A helical minibinder against an SCP-2 sterol transfer family protein

The starting design was an 81-residue minibinder that laid its second and third helices across a mostly helical patch of its target, an SCP-2 sterol transfer family protein from Gammaproteobacteria. All structures and binding effects here were computed rather than measured, and they may be mistaken.

Target sequence: MAELFSEAWMKDFATHWNAEPELADALSQIGFNSVIGYGFDGDDTPKGVLIVENGKAVGGEAYNGQTMNWDIRASEEQWNKWIAKPPGMMGLGMAFTSRKMKFMVGDYSSMIKDPRMAGPFIKSFSVMGRV

Starting design: SEKDEARAILKVLRKIMRDTLFSLVDNYPSKLFQTKSQVEDFLDEMDEFFSEEIEKGLTSKELIENFFKFFDWVLKLYKNQ

Modelled complex:
């Protein structure tokens, strides 16, 4: 089993991302391009990076100084809870307002108000549980 | 104890949120909440979340602050339906 957010984990995540129409296809419809960092509370940097072009994950990598549009942090315990039981919009809202989910880069509040972004964002947590 | 006080405060905060959301459902049904049963299910989830935080050491002050940030966020989401 690959470690959470390791390079191997990120490559597997990219495969599962692309297999989910509510994620990859939905984001393709809005031309979504992004470099998304994933990591843990207290670390100076994220651990893994997903590269998305037109909604599709084209690469999963270890973090190595890439410029990111999003950098999402939570405790390892919190990530494992979400992987075991994927959150909904309200669960993520509680986590964000209570600082259990942090955006070191990117504006969560603006993103979550856009249904075209919010739906896929929430779905991505479900997809993490498939890795 | 500090945890007993926080738990008592959570009960008060839940009631405040319930009464507000029940009124909104009665007068302005939305995609977020269509029934009072959905509101109750949500409040149970919120109660579990904050109860876990209290057991981990969330203070009464932090509980109130985080609750009202969340409640404000929920009301804004409801308004945008």
């Amino acid at each position: 089993m690959a470690e959470l957010f390791s390079e191997a984990w990120m490559k597997d995540f990219a495969t599962h991302w692309n297999a989910e129409p509510e994620l990859a296809d939905a984001l393709s419809q809005i031309g979504f391009n992004s470099v998304i960092g994933y990591g843990f509370d207290g670390d100076d940097t994220p651990k893994g990076v997903l590269i998305v072009e037109n909604g599709k994950a084209v690469g999963g990598e270890a973090y190595n100084g890439q410029t990111m549009n999003w950098d999402i942090r939570a405790s390892e315990e919190q990530w494992n809870k979400w992987i075991a039981k994927p959150p909904g919009m309200m669960g993520l809202g509680m986590a964000f307002t209570s600082r259990k989910m942090k955006f070191m880069v990117g504006d969560y509040s603006s993103m979550i108000k856009d249904p075209r972004m919010a739906g896929p964002f929430i779905k991505s947590f479900s997809v993490m549980g498939r890795v | 104890s500090e945890k007993d006080e926080a738990r008592a405060i959570l009960k008060v905060l839940r009631k405040i949120m319930r009464d507000t959301l029940f009124s909104l459902v009665d007068n302005y049904p939305s995609k977020l909440f269509q029934t009072k049963s959905q509101v109750e299910d949500f409040l149970d989830e919120m109660d579990e979340f904050f109860s876990e935080e209290i057991e981990k050491g969330l203070t009464s002050k932090e509980l109130i602050e985080n609750f009202f940030k969340f409640f404000d966020w929920v009301l804004k989401l409801y308004k945008n339906q």

Two target methionines lay at the center of the interface. Binder residues L32, F33 and F42 gathered around the target's M90, while binder residues E45, M46, F49 and F70 surrounded its M94. Along the third helix, the binder's N66 met target S98, its W73 covered target G93 and I112, and its L77 reached target M89. The second helix supplied a charged edge, where binder E52, E53 and K56 paired with target K81, K100 and E77, respectively. Each variant was made from, and compared with, the best design so far, called the working design. Edits always refer to binder positions.

The first variant, E52I, replaced the glutamate that formed a salt bridge with target K81. It was predicted to diminish binding. The variant could not be placed reliably on the target, so its contacts were unknown, but isoleucine cannot pair with a lysine, and the missing charge was a plausible cause.

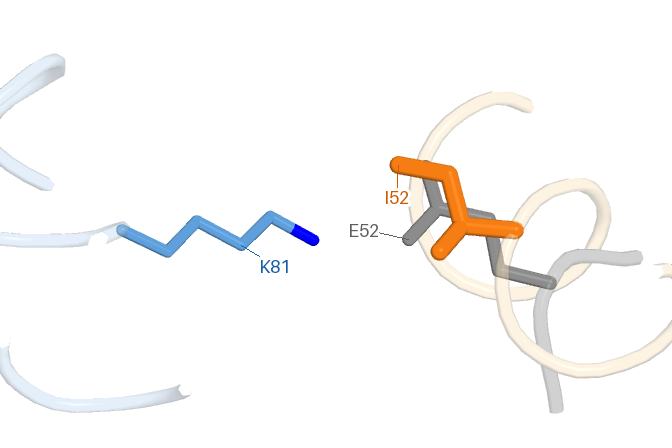
Close-up of E52I beside target K81, with the old side chain in gray, the new one in orange and the target in blue. Only one of the repeated predictions is pictured each time, with dashes for its possible hydrogen bonds; the discussion ignores those that don't recur across predictions.

V74I enlarged a third-helix valine that only grazed target M90. Predicted binding stayed about the same, and the edit was not kept. The isoleucine did rest against M90, but that extra nonpolar contact apparently added little at a methionine that already had several partners.

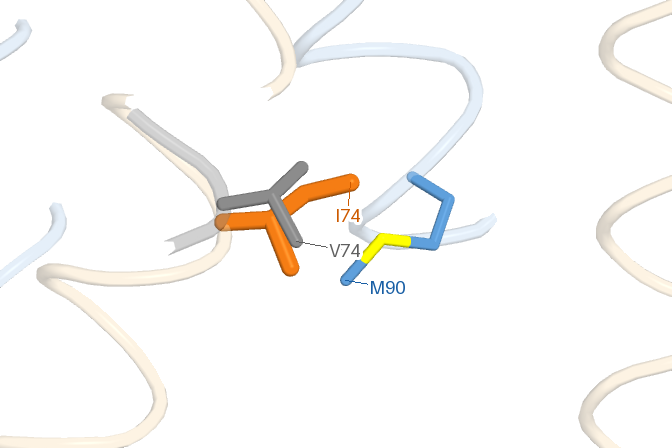
V74I next to target M90.

E53Q and F70V came together. Binder E53 had formed a salt bridge with target K100, and binder F70 had lain over target G93, M94 and T97. The pair was expected to hurt. No dependable binding arrangement emerged. Glutamine removes a charge and valine covers much less surface than phenylalanine, so either edit could have been responsible.

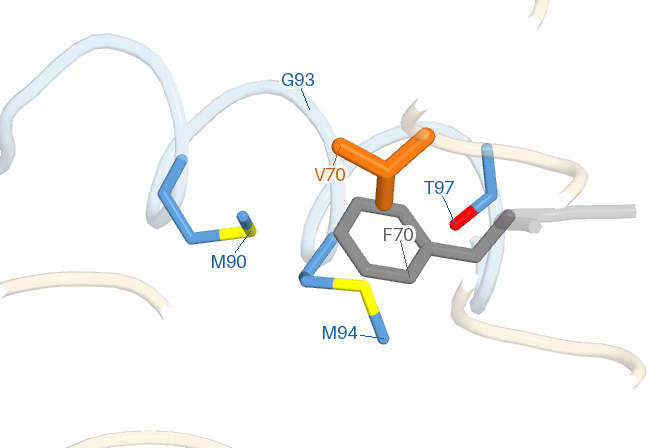
F70V with target M90, G93, M94 and T97.

Another variant combined F50M, at a residue in faint contact with target S98, and E52R, at the partner of target K81. The result was a predicted loss, with the binder's placement left uncertain. Arginine would set a positive charge near the lysine. Both variants that removed E52 thus fared worse, consistent with a useful salt bridge, although F50M may have contributed here.

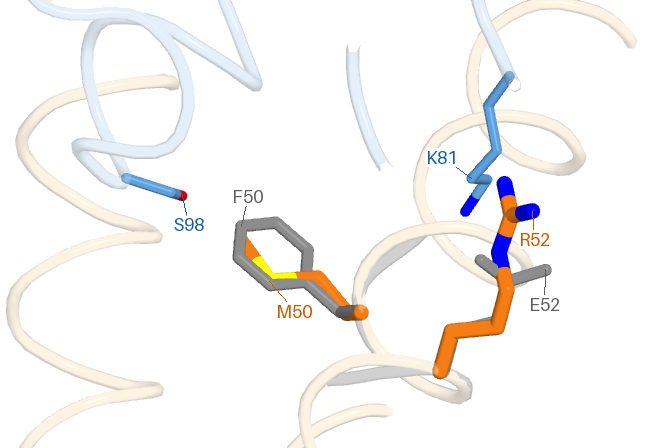
E52R and F50M near target K81 and S98, with the variant laid onto the earlier design's pose.

K69R exchanged one positive side chain for another on the third helix, where the lysine had scarcely reached target T97. It was predicted to boost binding greatly and entered the working design. The arginine lay against T97 and donated a hydrogen bond to its backbone. Arginine's broad, flat guanidinium group offers more reach and more hydrogen-bonding options than lysine's amine, which probably outweighed the nearby like charge of target R99.

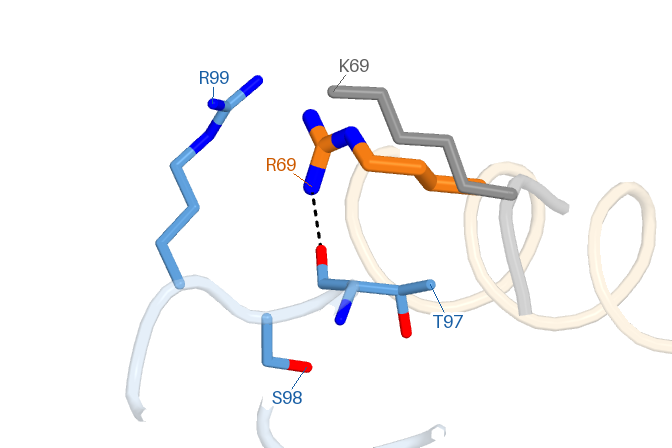
K69R with target T97, S98 and R99.

F70Y added a hydroxyl to the ring that now sat on target G93 and M94. This edit was expected to hurt and was left behind. The tyrosine kept both contacts and made a hydrogen bond to the backbone of target M90. Elsewhere, binder V74 gained contact with M90, while binder E45 came away from M94. The contacts did not clearly explain the loss, but they showed that a new hydrogen bond need not improve a design.

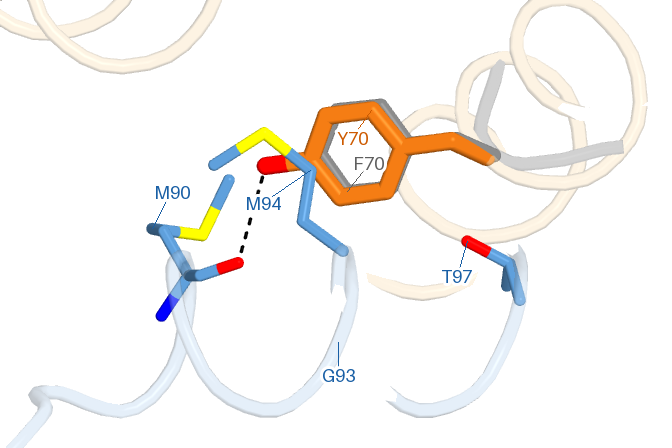
F70Y among target M90, G93, M94 and T97.

F50I and N80D altered two residues with only marginal contacts, to target S98 and K113 respectively. A large predicted loss followed, and the complex could not be modelled with confidence. Such light contacts did not account for it. One possibility was that F50 supported the binder's own helical packing, which a shorter, branched isoleucine might disturb, but the two edits were not separated.

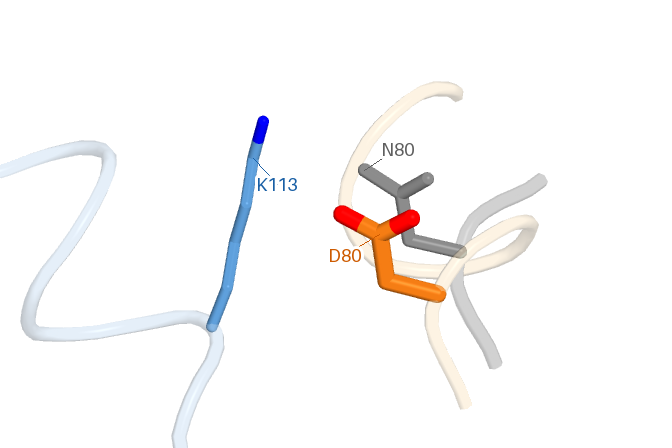
N80D beside target K113.

S1N changed the binder's first residue, which had no lasting contact with the target. It came with E45M, at a glutamate that in the working design touched target M94 and hydrogen-bonded to the backbone of target G91. The prediction hardly moved, and neither edit was retained. Binder N1 remained unengaged, while M45 touched both target M90 and M94. Added nonpolar contact may have roughly repaid the lost hydrogen bond.

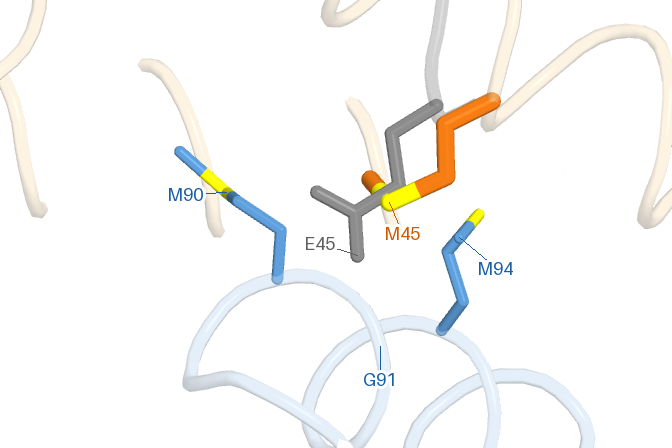
E45M with target M90, G91 and M94.

E45D shortened that same glutamate, and its companion N80S shortened the asparagine that brushed target K113. Together they were predicted to be neutral, so the working design stood. The aspartate barely reached target M94, and the serine made no persistent contact. Giving up these interactions at no evident cost suggested that E45 contributed little.

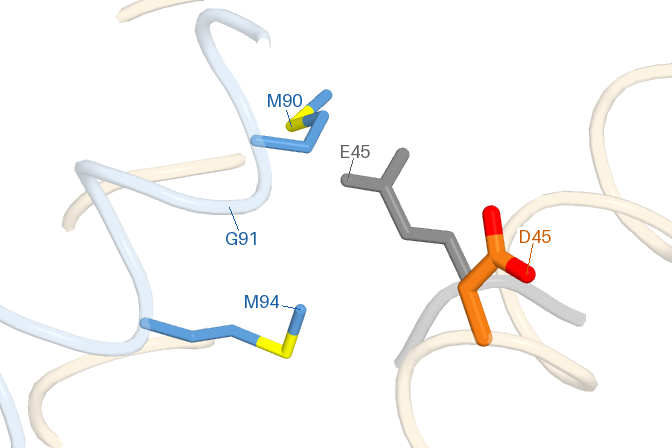
E45D near target M90, G91 and M94.

E48T and F49Y changed neighbors on the second helix. Binder E48 had only skimmed target K85, whereas F49 was seated against target M94, S98 and K100. This variant was predicted to diminish binding sharply. It gave no trustworthy structure of the complex. The tyrosine hydroxyl may have lacked room or a polar partner at the ring's site, though threonine, a poorer helix former than glutamate, could also have been to blame.

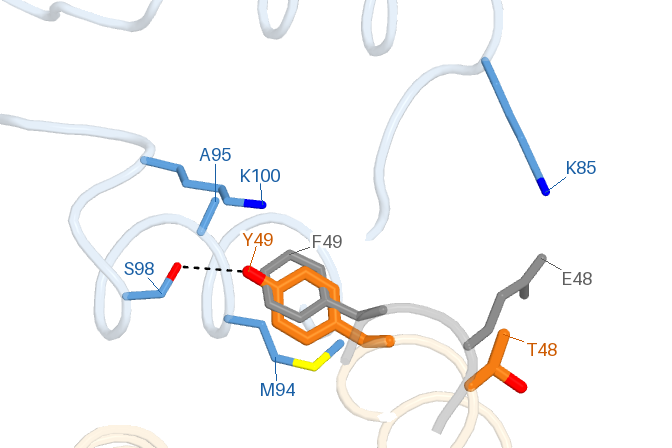
F49Y and E48T with target K85, M94, A95, S98 and K100.

K76D was then paired with N80S. The binder's K76 had no steady partner on the target, and its N80 lightly touched target K113. The outcome was a large predicted gain, and both edits joined K69R in the working design. D76 formed a salt bridge with K113, and S80 settled against the same lysine. Because N80S had brought no gain alongside E45D, the charge reversal looked the likelier source. It was never tried alone, however, and the smaller serine may have helped the lysine approach.

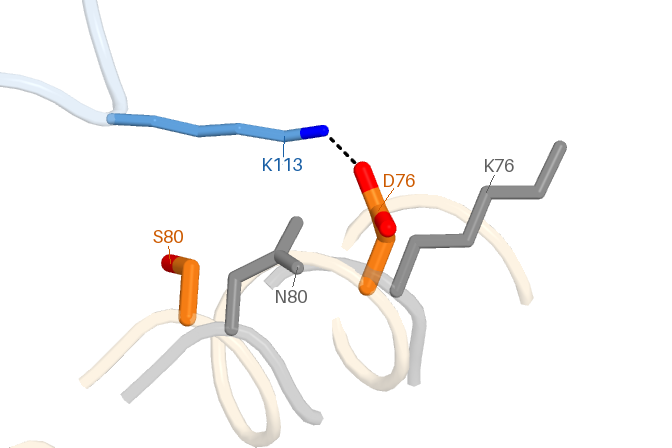
N80S and K76D around target K113.

F42I and E45M replaced residues resting on target M90 and M94, respectively. They were expected to hurt. Binder I42 still touched M90 and M45 touched both methionines. Binder F50 also gained contact with M94, while E53 lost its close packing against target K100. Since E45M had been tolerated in an earlier variant, suspicion fell on isoleucine, whose branch near the backbone may have fitted position 42 poorly.

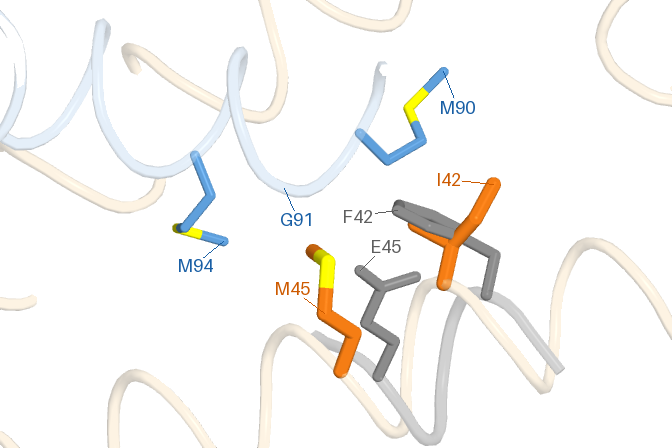
E45M and F42I with target M90, G91 and M94.

F42D put an acid in place of the ring on target M90, and E53D shortened the glutamate that both lay against target K100 and paired with its charge. The predicted loss was large. D42 remained against M90 and D53 kept the salt bridge, but the surrounding contacts shifted. Binder L32 moved from target M90 to M89, and binder E45 and N66 let go of target M94 and S98. Binder E48 gained a salt bridge to target K85, and binder F70 reached M90. Holding a charge against a nonpolar methionine, partly away from water, was probably costly.

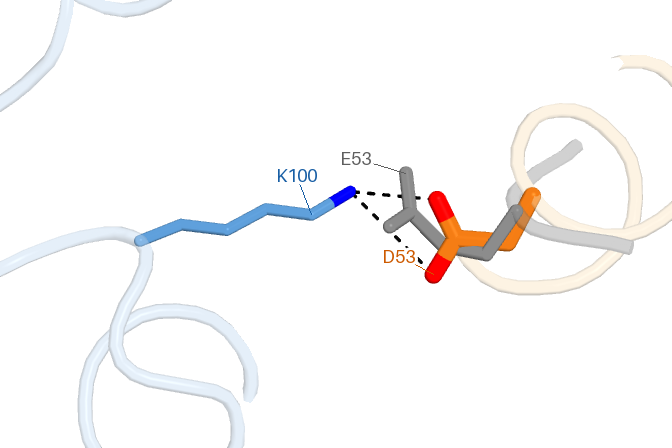
E53D beside target K100.

F42M with E53D changed the same two residues, the partners of target M90 and K100. This combination was expected to help, and both edits were carried forward. M42 lay against M90, D53 held the salt bridge, and the binder's terminal Q81 gained a hydrogen bond to the backbone of target K113. This variant differed from the previous one only at position 42, so methionine was clearly favored over aspartate there. A flexible, unbranched, nonpolar chain may also have fitted better than isoleucine. The gain over the working design, though, could not be assigned to either edit alone.

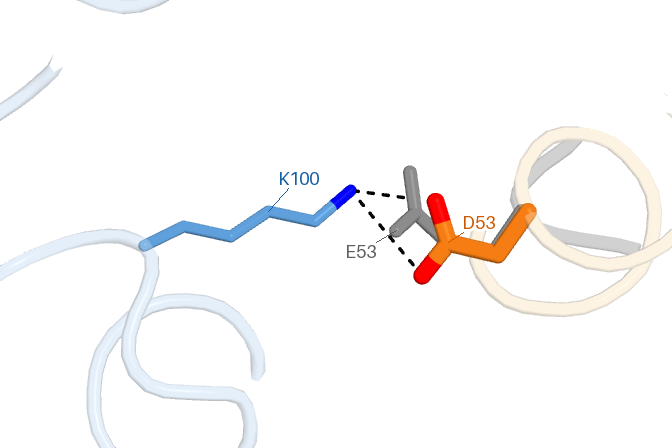
E53D and target K100 in close-up.

D53N removed the charge from the aspartate now paired with target K100. Little change in binding was predicted, and the aspartate stayed. The asparagine made only glancing contact with K100, and binder F49 lost touch with target A95. This salt bridge therefore seemed dispensable in this design, perhaps because water competes well for exposed charges.

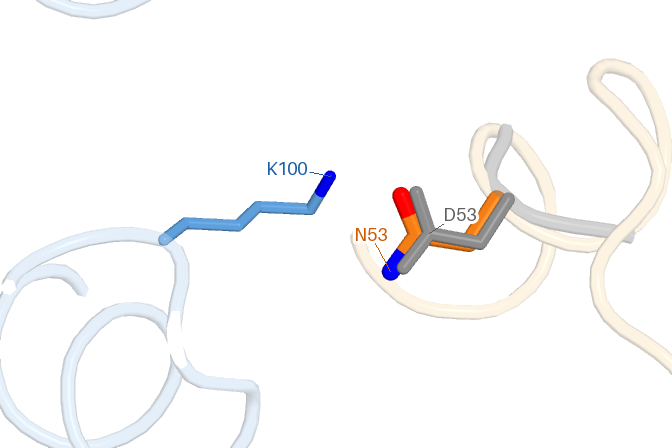
D53N near target K100.

F70Y was tried again in the updated working design, where the phenylalanine touched target M90, G93 and M94. This time it was expected neither to help nor to hurt, and it was not adopted. The tyrosine kept G93 and M94 but not M90, which also lost binder L32 and gained binder V74. Tyrosine thus improved neither design, and its cost appeared to depend on the surrounding residues.

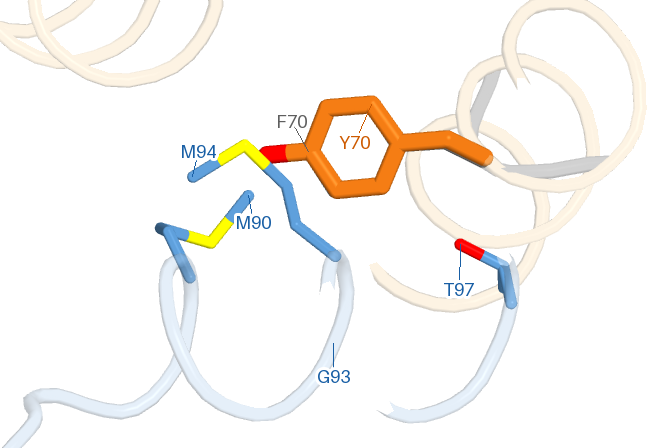
F70Y with target M90, G93, M94 and T97.

N66T and F70I changed the asparagine on target S98 and the ring spanning target M90, G93 and M94. They were predicted to diminish binding greatly. T66 still met S98, while I70 touched M94 and target T97 but no longer M90 or G93. Binder R69 lost both its hydrogen bond and its packing with T97, and binder F49 slipped off target A95. Glycine leaves a flat spot on a helix that a ring can cover well. Both variants with a short, branched residue at position 70 fared worse, in keeping with that idea, although each carried a second edit.

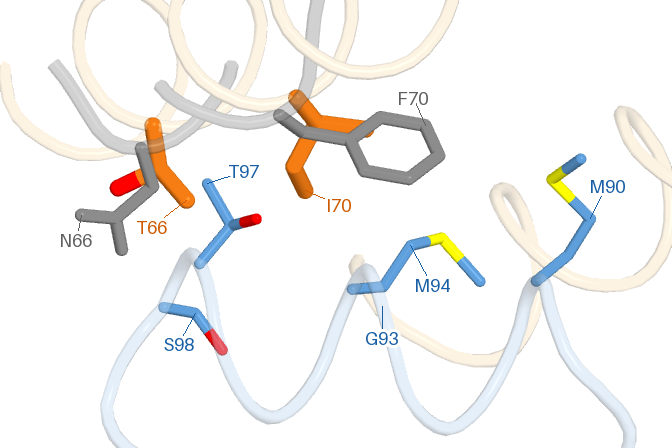
F70I and N66T with target M90, G93, M94, T97 and S98.

E45Q neutralized the glutamate on target M94, while W73F shrank the ring that covered target M90, G93, T97 and I112. Predicted binding was essentially unchanged, and the working design was kept. Q45 only skirted target M90, G91 and M94, and F73 held all of the tryptophan's partners except M90. A single aromatic ring seemed able to do most of the work at position 73.

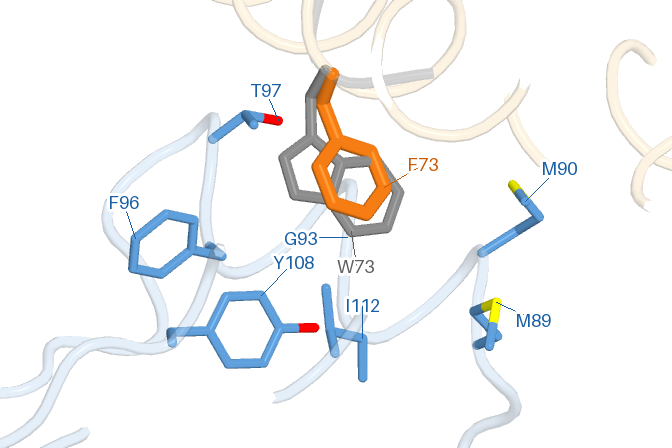
W73F among target M89, M90, G93, F96, T97, Y108 and I112.

K79F replaced a third-helix lysine that had no stable contact with the target. It brought neither a predicted gain nor a loss and was set aside. The phenylalanine found no partner either, so its nonpolar surface presumably had nothing to add to the interface.

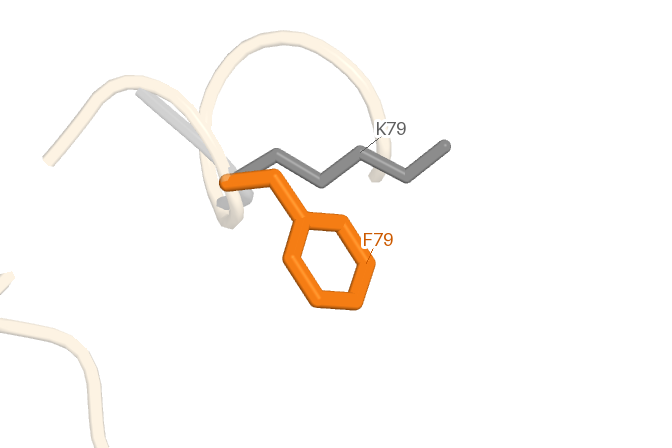
K79F, with no target residue close enough to be drawn.

The best design overall carried F42M, E53D, K69R, K76D and N80S. It was predicted to bind far better than the starting design, and its interface was modelled with confidence.

Final design: SEKDEARAILKVLRKIMRDTLFSLVDNYPSKLFQTKSQVEDMLDEMDEFFSEDIEKGLTSKELIENFFRFFDWVLDLYKSQ

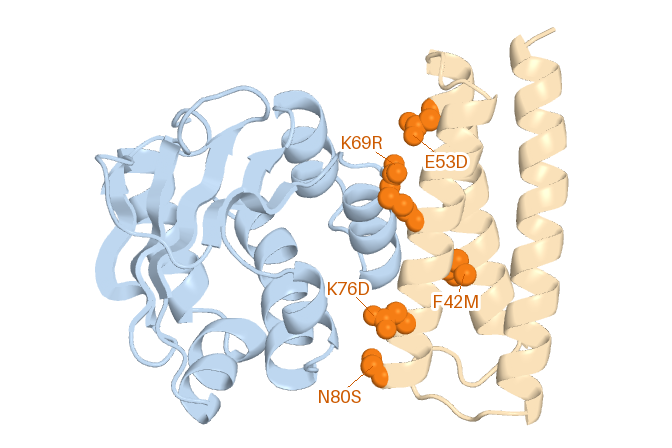
The whole final complex, with the target in pale blue, the binder in pale orange and the side chains that differ from the start as orange spheres.

Taken together, the predictions favored a binder that enclosed target M90 and M94 in nonpolar side chains. Binder L32, F33, M42, M46, F49 and F70 formed that core, with an aromatic ring at position 73 over target G93 and I112. Methionine featured in the best variant at position 42, and phenylalanine was never bettered at 49 or 70. Around the core, the largest predicted gains came from arginine at 69, reaching the backbone of target T97, and from aspartate at 76 with serine at 80, engaging target K113. Glutamate at 52, opposite target K81, also appeared worth keeping.

The predictions argued against a charged or short, branched residue at binder position 42, against losing the ring at 70, and against removing the acid at 52. Variants that altered binder F49 or F50 also fared poorly, though these, like most of the warnings, rested on paired edits. Binder positions 45, 53, 74 and 79 were more forgiving, and an extra contact was not enough by itself to improve predicted binding.